Ranking antibody variants against a VapC family toxin

The target is a type II toxin-antitoxin system VapC family toxin from Prevotellaceae.

Target sequence: MNYLLDTNICVYFMRGKRNVAAKISEIGQEHFFISEMTLGELLYGAQCSDRPSENIRAVHVFCQYVTILPMANIWNEFAVQKAFLRKKGQLIEDADIIIGTTAIINNMVMVTENVKHIGRLNGIVVVNWMEK

Starting antibody Fv, numbered sequentially along each chain: VH: QVQLQESGPGLVKPSETLSLTCTVSGFSMFTQYWHWVRQAPGKGLEWLGVISFLGYAEYNTPFTSRLTISVDTSKNQFSLKLSSVTAADTAVYYCARQAESYFDHWGQGTLVTVSS VL: EIVLTQSPDFQSVTPKEKVTITCRASQSIGTDLHWYQQKPDQSPKLLIKHASTLVSGIPSRFSGSGSGTDFTLTINSLEAEDAATYYCQQGANDELTFGQGTKLEIK

Co-folded model of the target and the binder:
């Protein structure tokens, strides 16, 4: 089973929180993926931190443990998903649509705490590792 | 089994930098999180910070301007540098391994005295 | 920052008596509260994890309870070797904190 990690799950992994490191080690790192959007969000968070140079380096080291998926092939499905959500009056952040669409196109389970909002996407499979 | 050993100078002059290394043996640092905790003589335990095997570090708020923690996974080591030390930084310094949200393995500790 | 306050700071106890040490958190931490024993000139040793789970190899006379803000470590029949300082520690947020410690001595 392949998993797409949302940005907050990656931050938990980097910070050693919520037992995410144990889950990744148990399943095997070859099964974990992130969107290019998540990479951008992690780099932005690092730039905003008290120690930008150190945290940018840590993001690049983290990228050695996951596979980064391109955004170039998601835009038709992104538009479909965004229009779907708009018609229902249930729009979510564009970054979340981009990341969730990446999971849908690649037939992956999206790992997120934001099940309520991400779960609005049509055809998405989500899991929340923080819930039992 | 997992063993942690602190090493470094036992005496540091005021205003200089305290530098310690923790050597990890019997276990890979992969997917692990490594902490520094100190204890002033006769006082309680004080958490200083954590570094992940990825090099991502977090620091206790009072130390954010003076403390740097680094990791070298190829040597199975992580280190601490505390700048601009004073007598208040005299303590036993422990390295520790995180399991979930607690510390399951500790080094034996090393006393660092800050004195002229 | 989450402040942990232990009570008492010090207690002189008779062997075989029941000892109770409390730890109070300044805000709810669920069950992310852990207990350590530290004997003189030794590093801390984990006793109880997640408020109530006894660590393998720790004598069954030790137990823990509580959730939210109020936590208790109990030693049901104190032995001489239990003379030590006891610390609670929380891991619920980014900055880990310890209680100030409770020193137990044998009468």
């Amino acid at each position: 089973m392949n998993y797409l990690l949302d940005t907050n799950i990656c931050v938990y992994f980097m910070r050693g929180k919520r037992n995410v490191a144990a889950k990744i080690s148990e399943i095997g790192q070859e099964h974990f993926f992130i969107s290019e959007m998540t990479l951008g969000e992690l780099l932005y968070g690092a730039q905003c931190s008290d120690r930008p140079s150190e945290n940018i380096r840590a993001v690049h080291v983290f990228c050695q443990y996951v596979t980064i998926l391109p955004m170039a092939n998601i835009w038709n499905e992104f538009a479909v998903q965004k229009a779907f959500l708009r018609k229902k009056g249930q729009l979510i952040e564009d970054a979340d649509i981009i990341i969730g669409t990446t999971a849908i196109i690649n037939n992956m389970v999206m790992v997120t705490e934001n099940v309520k909002h991400i779960g609005r996407l049509n055809g998405i499979v989500v899991v929340n590792w923080m819930e039992k | 089994q997992v063993q942690l050993q602190e090493s470094g100078p036992g005496l540091v002059k005021p205003s200089e930098t305290l530098s310690l290394t923790c050597t990890v043996s019997g276990f890979s640092m992969f997917t692990q999180y490594w902490h520094w905790v100190r204890q002033a003589p006769g006082k309680g335990l004080e958490w200083l910070g954590v570094i992940s095997f990825l090099g991502y570090a977090e620091y206790n708020t009072p130390f954010t301007s003076r403390l740097t923690i680094s990791v070298d996974t190829s040597k199975n080591q992580f280190s601490l540098k505390l700048s601009s030390v004073t007598a208040a930084d005299t303590a036993v310094y422990y390295c520790a391994r995180q399991a979930e949200s607690y510390f399951d393995h500790w080094g034996q500790g090393t006393l660092v005295t800050v004195s002229s | 920052e989450i402040v942990l306050t232990q009570s008492p700071d010090f207690q002189s106890v008779t062997p075989k008596e029941k000892v109770t040490i409390t730890c109070r958190a300044s805000q709810s931490i669920g069950t992310d509260l852990h207990w350590y024993q530290q004997k003189p000139d030794q590093s801390p040793k984990l006793l109880i994890k997640h408020a109530s789970t006894l660590v393998s190899g720790i004598p069954s006379r030790f137990s823990g309870s509580g959730s939210g803000t109020d936590f208790t470590l109990t030693i049901n029949s104190l032995e001489a070797e239990d003379a030590a300082t006891y610390y609670c520690q929380q891991g619920a947020n980014d900055e880990l904190t310890f209680g100030q410690g409770t020193k137990l001595e044998i009468k």

All structures and outcomes here are computed predictions, with no experimental confirmation.

Do heavy-chain E58Q and Q98H leave the target bound more firmly in the model than the starting design does?

Prediction: No, less firmly. Heavy-chain Glu58 in CDR-H2 forms a salt bridge with target Arg15, and Gln98 in CDR-H3 hydrogen bonds to the backbone of target Gly16. The variant has no reliable pose. Losing the charge pair may matter, but the two mutations cannot be judged separately.

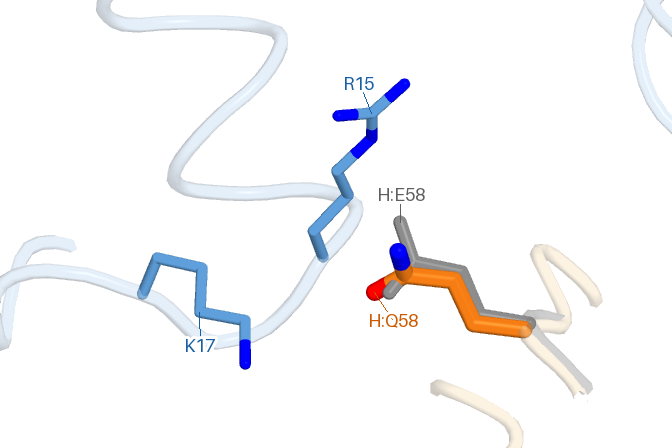
Heavy-chain E58Q is shown with target Arg15 and Lys17, with the old side chain gray, the new one orange and target residues blue. In every panel, a dashed line is a polar contact in that particular model; the description keeps to bonds found in a majority of the models.

Does pairing heavy-chain Y59N with light-chain D94S improve predicted binding, or is it a liability?

Prediction: It's a liability. Heavy-chain Tyr59 in CDR-H2 lies against target Arg51 and hydrogen bonds to it, while light-chain Asp94 in CDR-L3 forms a salt bridge with target Arg15. The new contacts are uncertain, and either the missing ring or the missing charge could be responsible.

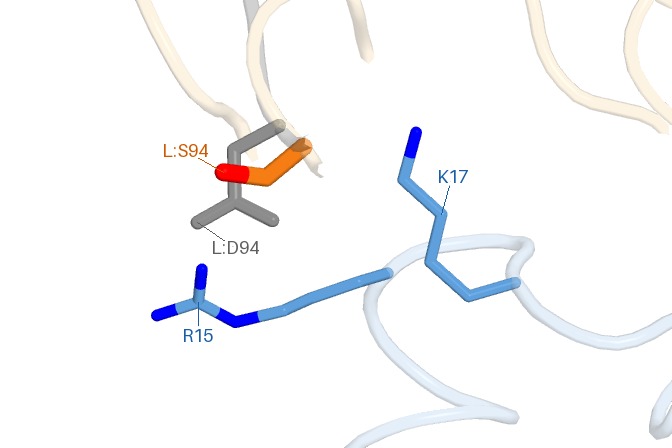
Light-chain D94S is shown with target Arg15 and Lys17.

Suppose heavy-chain T31H is introduced. What happens to predicted binding?

Prediction: Binding stays about the same. Thr31 in CDR-H1 only grazes target Ala21 and Ser25, whereas histidine rests against target Phe13 and Ser25. That contact brings no clear benefit, so the starting design stands.

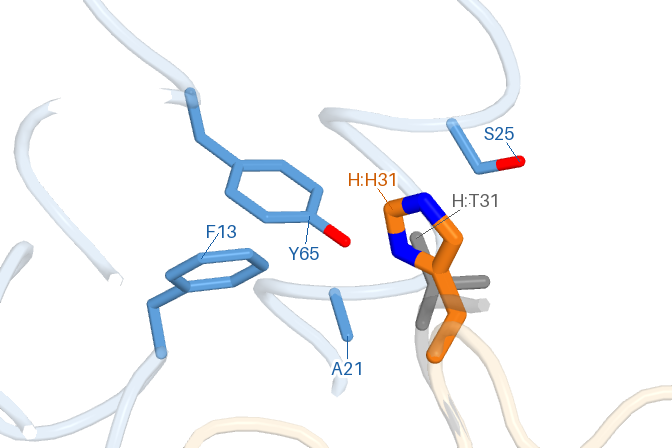
Heavy-chain T31H is shown with target Phe13, Ala21, Ser25 and Tyr65.

Are heavy-chain S52R and Y59Q expected to hold the target more firmly?

Prediction: No, less firmly. Ser52 in CDR-H2 makes only slight contact with target Met14. The variant cannot be placed with confidence, but a large, positive arginine may fit poorly near target Arg15, and glutamine lacks the ring that meets target Arg51.

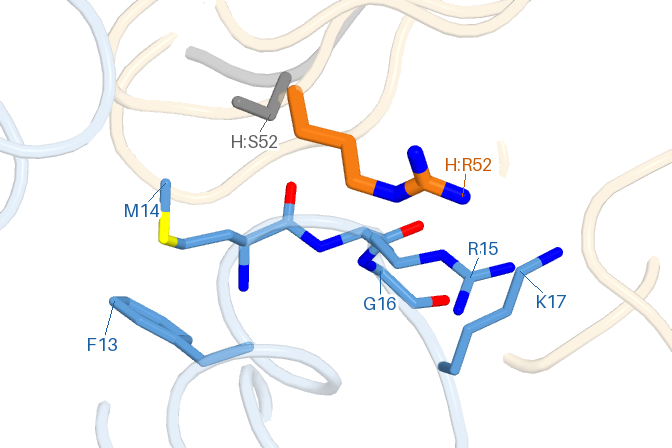
Heavy-chain S52R, laid onto the earlier design's pose, is shown with target Phe13 through Lys17.

Do heavy-chain F53L and G55A improve modelled binding, or are they a liability?

Prediction: They're a liability. In CDR-H2, Phe53 sits against target Phe13 and Tyr65, and Gly55 brushes target Ala58. No dependable pose emerges. Leucine may suit the aromatic patch less well, or alanine may strain the loop.

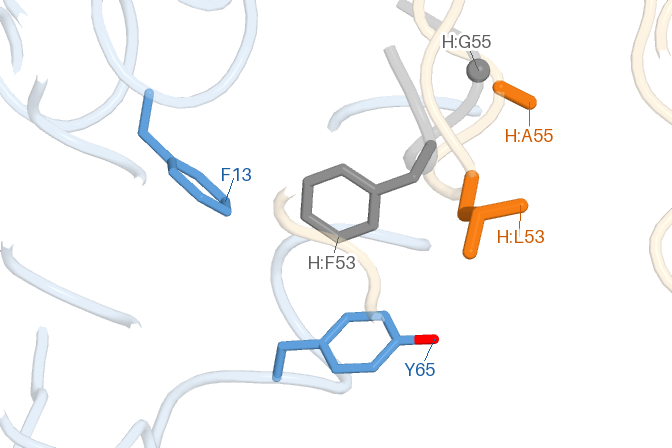
Heavy-chain F53L and G55A are shown with target Phe13 and Tyr65.

What happens to predicted binding with heavy-chain Y59D alone?

Prediction: Binding decreases. Aspartate could in principle pair with target Arg51, but the variant yields no trustworthy pose. A short acidic side chain apparently cannot replace tyrosine's reach and flat surface.

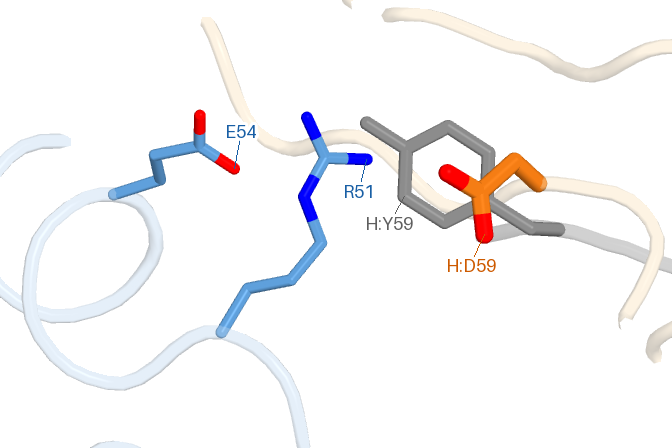
Heavy-chain Y59D is shown with target Arg51 and Glu54.

Does heavy-chain T31Y leave the target bound more firmly in the model?

Prediction: Yes, far more firmly. Where threonine skims the surface, tyrosine packs against target Phe13, Ser25 and Tyr65 and hydrogen bonds to target Gln29, although heavy-chain Phe30 loses its packing with target Tyr65. Since histidine makes little difference here, the gain probably comes from tyrosine's larger ring and far-reaching hydroxyl. This variant becomes the best design so far.

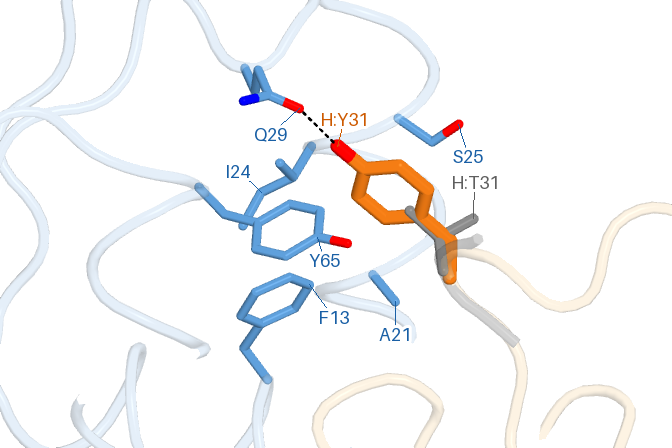
Heavy-chain T31Y is shown with target Phe13, Ala21, Ile24, Ser25, Gln29 and Tyr65.

Does adding heavy-chain S52W improve predicted binding, or is it a liability?

Prediction: It's a large liability. Tryptophan makes more contact than serine, hydrogen bonding to the backbone of target Phe13 and lying against target Arg15, Gly16 and Ala21. However, these are the partners of heavy-chain Tyr33, which loses all but Gly16. Its new hydrogen bond to that residue's backbone and a new salt bridge between light-chain Asp94 and target Lys17 do not compensate. The bulky ring seems to displace a well-placed neighbor.

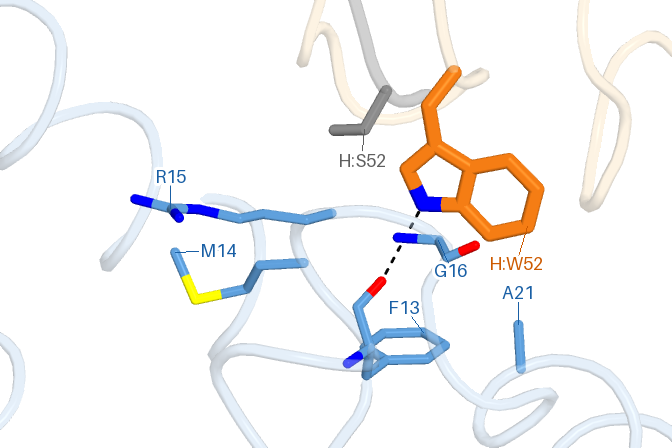
Heavy-chain S52W is shown with target Phe13, Met14, Arg15, Gly16 and Ala21.

Suppose heavy-chain Y56F and Y59A are introduced together. What happens to modelled binding?

Prediction: Binding decreases. In CDR-H2, Phe56 keeps the tyrosine's packing with target Met14, Arg15 and Asn55, but loses the hydrogen bond to Arg15 and the contact with target Ala58. Heavy-chain Ala59 makes no lasting contact. Either mutation could contribute.

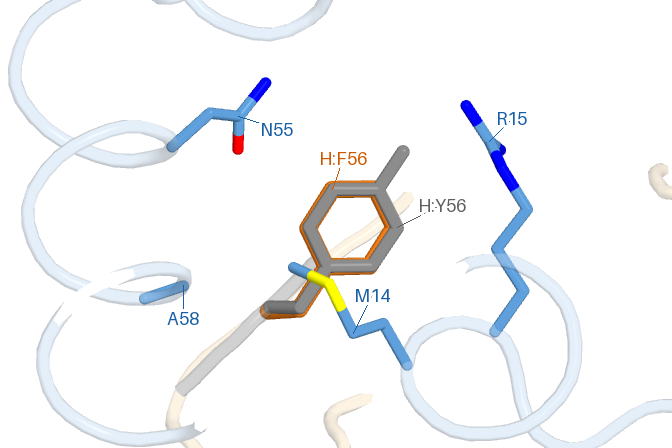
Heavy-chain Y56F is shown with target Met14, Arg15, Asn55 and Ala58.

Is heavy-chain Y59A alone expected to hold the target more firmly than the best design so far?

Prediction: No, less firmly. Alanine gives up both the packing and the hydrogen bond with target Arg51. This mutation is costly by itself, so the previous result cannot establish whether Y56F does any harm.

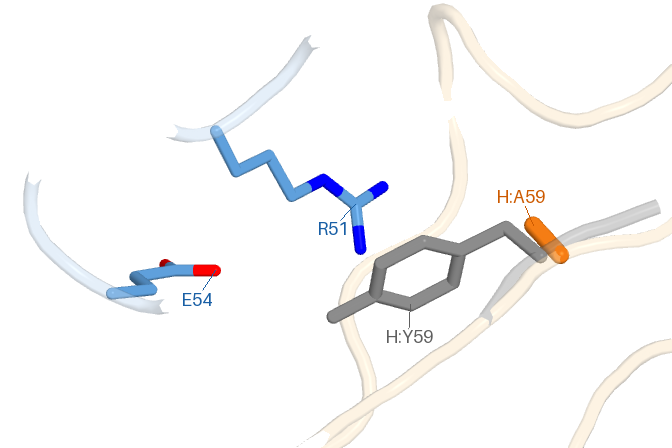
Heavy-chain Y59A is shown with target Arg51 and Glu54.

Does heavy-chain Y33R improve predicted binding, or is it a liability?

Prediction: It's a large liability. Tyr33 in CDR-H1 hydrogen bonds to the backbone of target Phe13 and covers target Arg15, Gly16 and Ala21. Arginine instead bonds to the backbone of target Arg15 and rests against target Gly16 and Lys17, bringing its positive charge close to both basic residues. Heavy-chain Tyr31 also trades target Phe13, Gln29 and Tyr65 for contact with Ala21 and a hydrogen bond to Ser25. Repulsion and this rearrangement plausibly explain the drop.

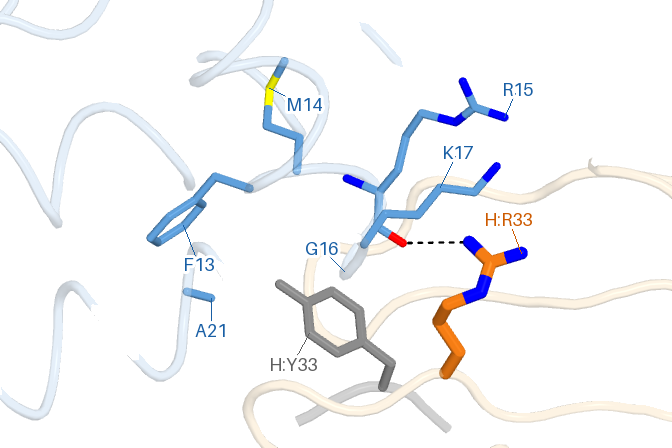
Heavy-chain Y33R is shown with target Phe13 through Lys17 and Ala21.

What happens to predicted binding if light-chain N93G is introduced?

Prediction: Binding increases. This CDR-L3 residue hydrogen bonds to target Lys17 through its own backbone both before and after, so the contacts do not explain the gain. Glycine may let the loop adopt its shape more easily. N93G joins heavy-chain T31Y in the best design so far.

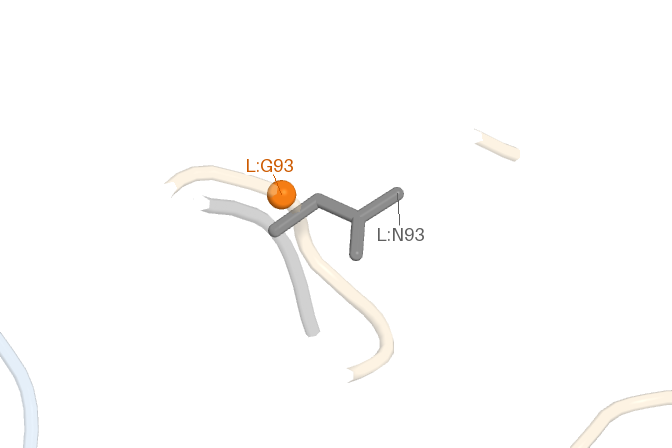
Light-chain N93G is shown, with no target residue close enough to be drawn.

Does heavy-chain Y59H leave the target bound more firmly in the model?

Prediction: No, about as firmly. Like tyrosine, histidine lies against target Arg51 and hydrogen bonds to it. Given the results for alanine and aspartate, a flat ring with a polar group appears to be what counts. Tyrosine is retained.

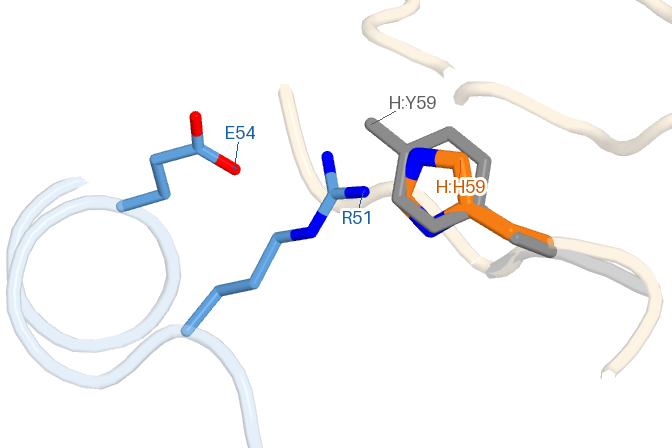
Heavy-chain Y59H is shown with target Arg51 and Glu54.

Does light-chain A92D improve modelled binding, or is it a liability?

Prediction: Neither; it's roughly neutral. Neither alanine nor aspartate at this CDR-L3 position touches the target consistently, so the added charge seems to find no partner. The mutation is not kept.

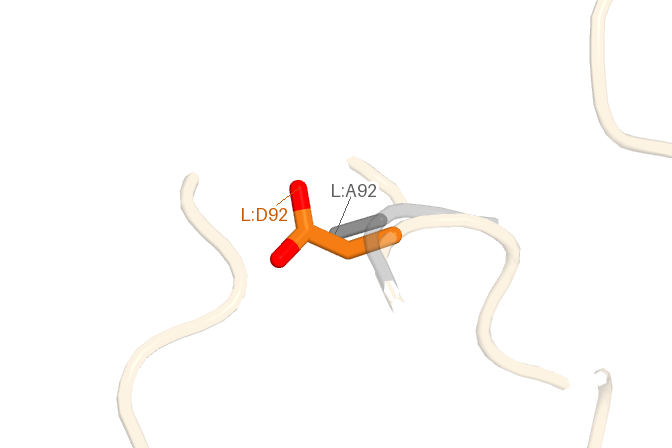
Light-chain A92D is shown, with no target residue near enough to appear.

Suppose heavy-chain F30I and W34F are introduced together. What happens to predicted binding?

Prediction: Binding increases. In CDR-H1, Phe30 by now only grazes target Tyr65, whereas Ile30 packs against it, and heavy-chain Tyr31 gains contact with target Ile24. Heavy-chain position 34 has no stable target contact with either side chain, though it could influence how the loop sits. The credit cannot be divided, and both mutations are carried forward.

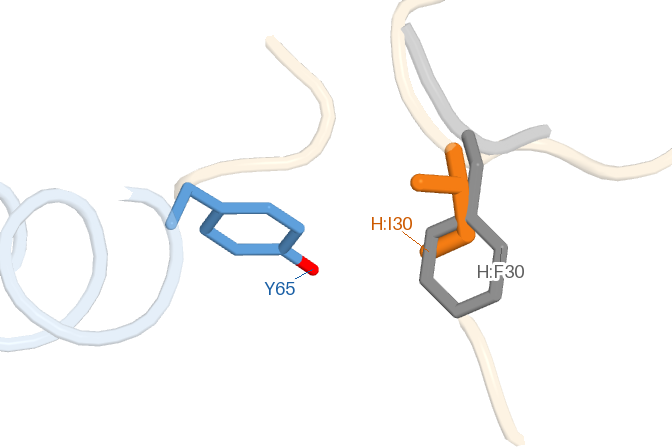
Heavy-chain F30I is shown with target Tyr65.

Is heavy-chain E100Q expected to hold the target more firmly than the best design so far?

Prediction: No, about as firmly. Glu100 in CDR-H3 rests against target Asn19, while glutamine only brushes target Gly16 and Asn19. Neither the charge nor the closer contact seems to matter much, and glutamate stays.

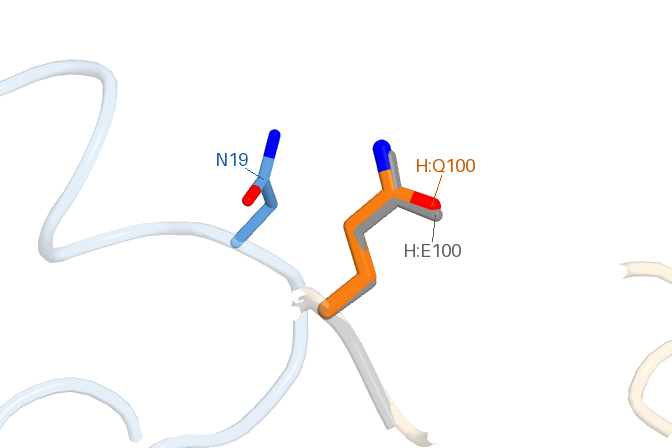
Heavy-chain E100Q is shown with target Asn19.

Does pairing heavy-chain Y33F with light-chain G91R improve predicted binding, or is it a liability?

Prediction: Neither; it's roughly neutral. Heavy-chain Phe33 still covers target Arg15, Gly16 and Ala21 but loses the hydrogen bond to target Phe13. In CDR-L3, Gly91 scarcely reaches target Lys17, whereas Arg91 packs against it and bonds to it through its own backbone, at the price of bringing like charges together. Light-chain Arg91 also hydrogen bonds to the backbone of target Arg15 and Gly16, and light-chain Asp94 gains a backbone hydrogen bond to target Arg15. Gains and losses may cancel, or each may be small. Neither mutation is kept.

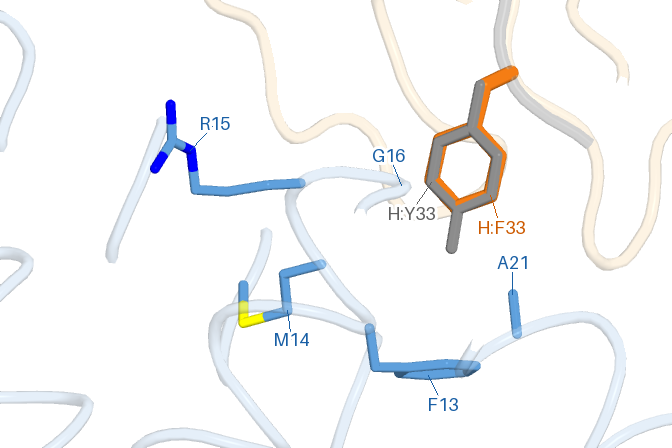
Heavy-chain Y33F is shown with target Phe13, Met14, Arg15, Gly16 and Ala21.

The best design overall carries heavy-chain F30I, T31Y and W34F with light-chain N93G. It is predicted to bind far better than the starting design, and its interface is modelled with confidence.

Final sequence: VH: QVQLQESGPGLVKPSETLSLTCTVSGFSMIYQYFHWVRQAPGKGLEWLGVISFLGYAEYNTPFTSRLTISVDTSKNQFSLKLSSVTAADTAVYYCARQAESYFDHWGQGTLVTVSS VL: EIVLTQSPDFQSVTPKEKVTITCRASQSIGTDLHWYQQKPDQSPKLLIKHASTLVSGIPSRFSGSGSGTDFTLTINSLEAEDAATYYCQQGAGDELTFGQGTKLEIK

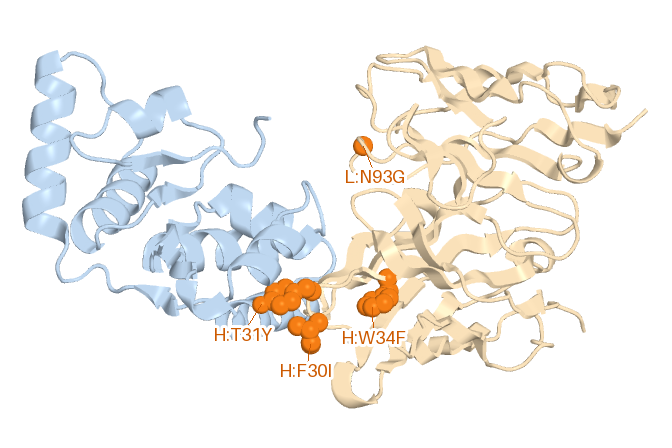
The whole final complex is shown with the target pale blue, the antibody pale orange and the side chains that differ from the start as orange spheres.

The predictions favor aromatic and hydrophobic side chains over the patch around target Phe13 and Tyr65. Heavy-chain Tyr31, which also reaches target Gln29, gives the largest gain, and heavy-chain Ile30, Phe53 and Leu54 share this surface. Ile30 is supported only together with heavy-chain Phe34, and Leu54 only by its contacts.

Along the target stretch from Arg15 to Lys17, the favored arrangement has aromatic rings at heavy-chain positions 33 and 56, with heavy-chain Glu58 and light-chain Asp94 pairing with Arg15, although each acid is tested only alongside another mutation. Heavy-chain Gln98 and the backbone of light-chain Gly93 add hydrogen bonds. Against target Arg51, the predictions favor a ring that can hydrogen bond, tyrosine or histidine, at heavy-chain position 59.

On the heavy chain, they argue against bulk at position 52, arginine at position 33 and losing the ring at position 59. New contacts are not expected to help when they come at the expense of a neighbor that already fits.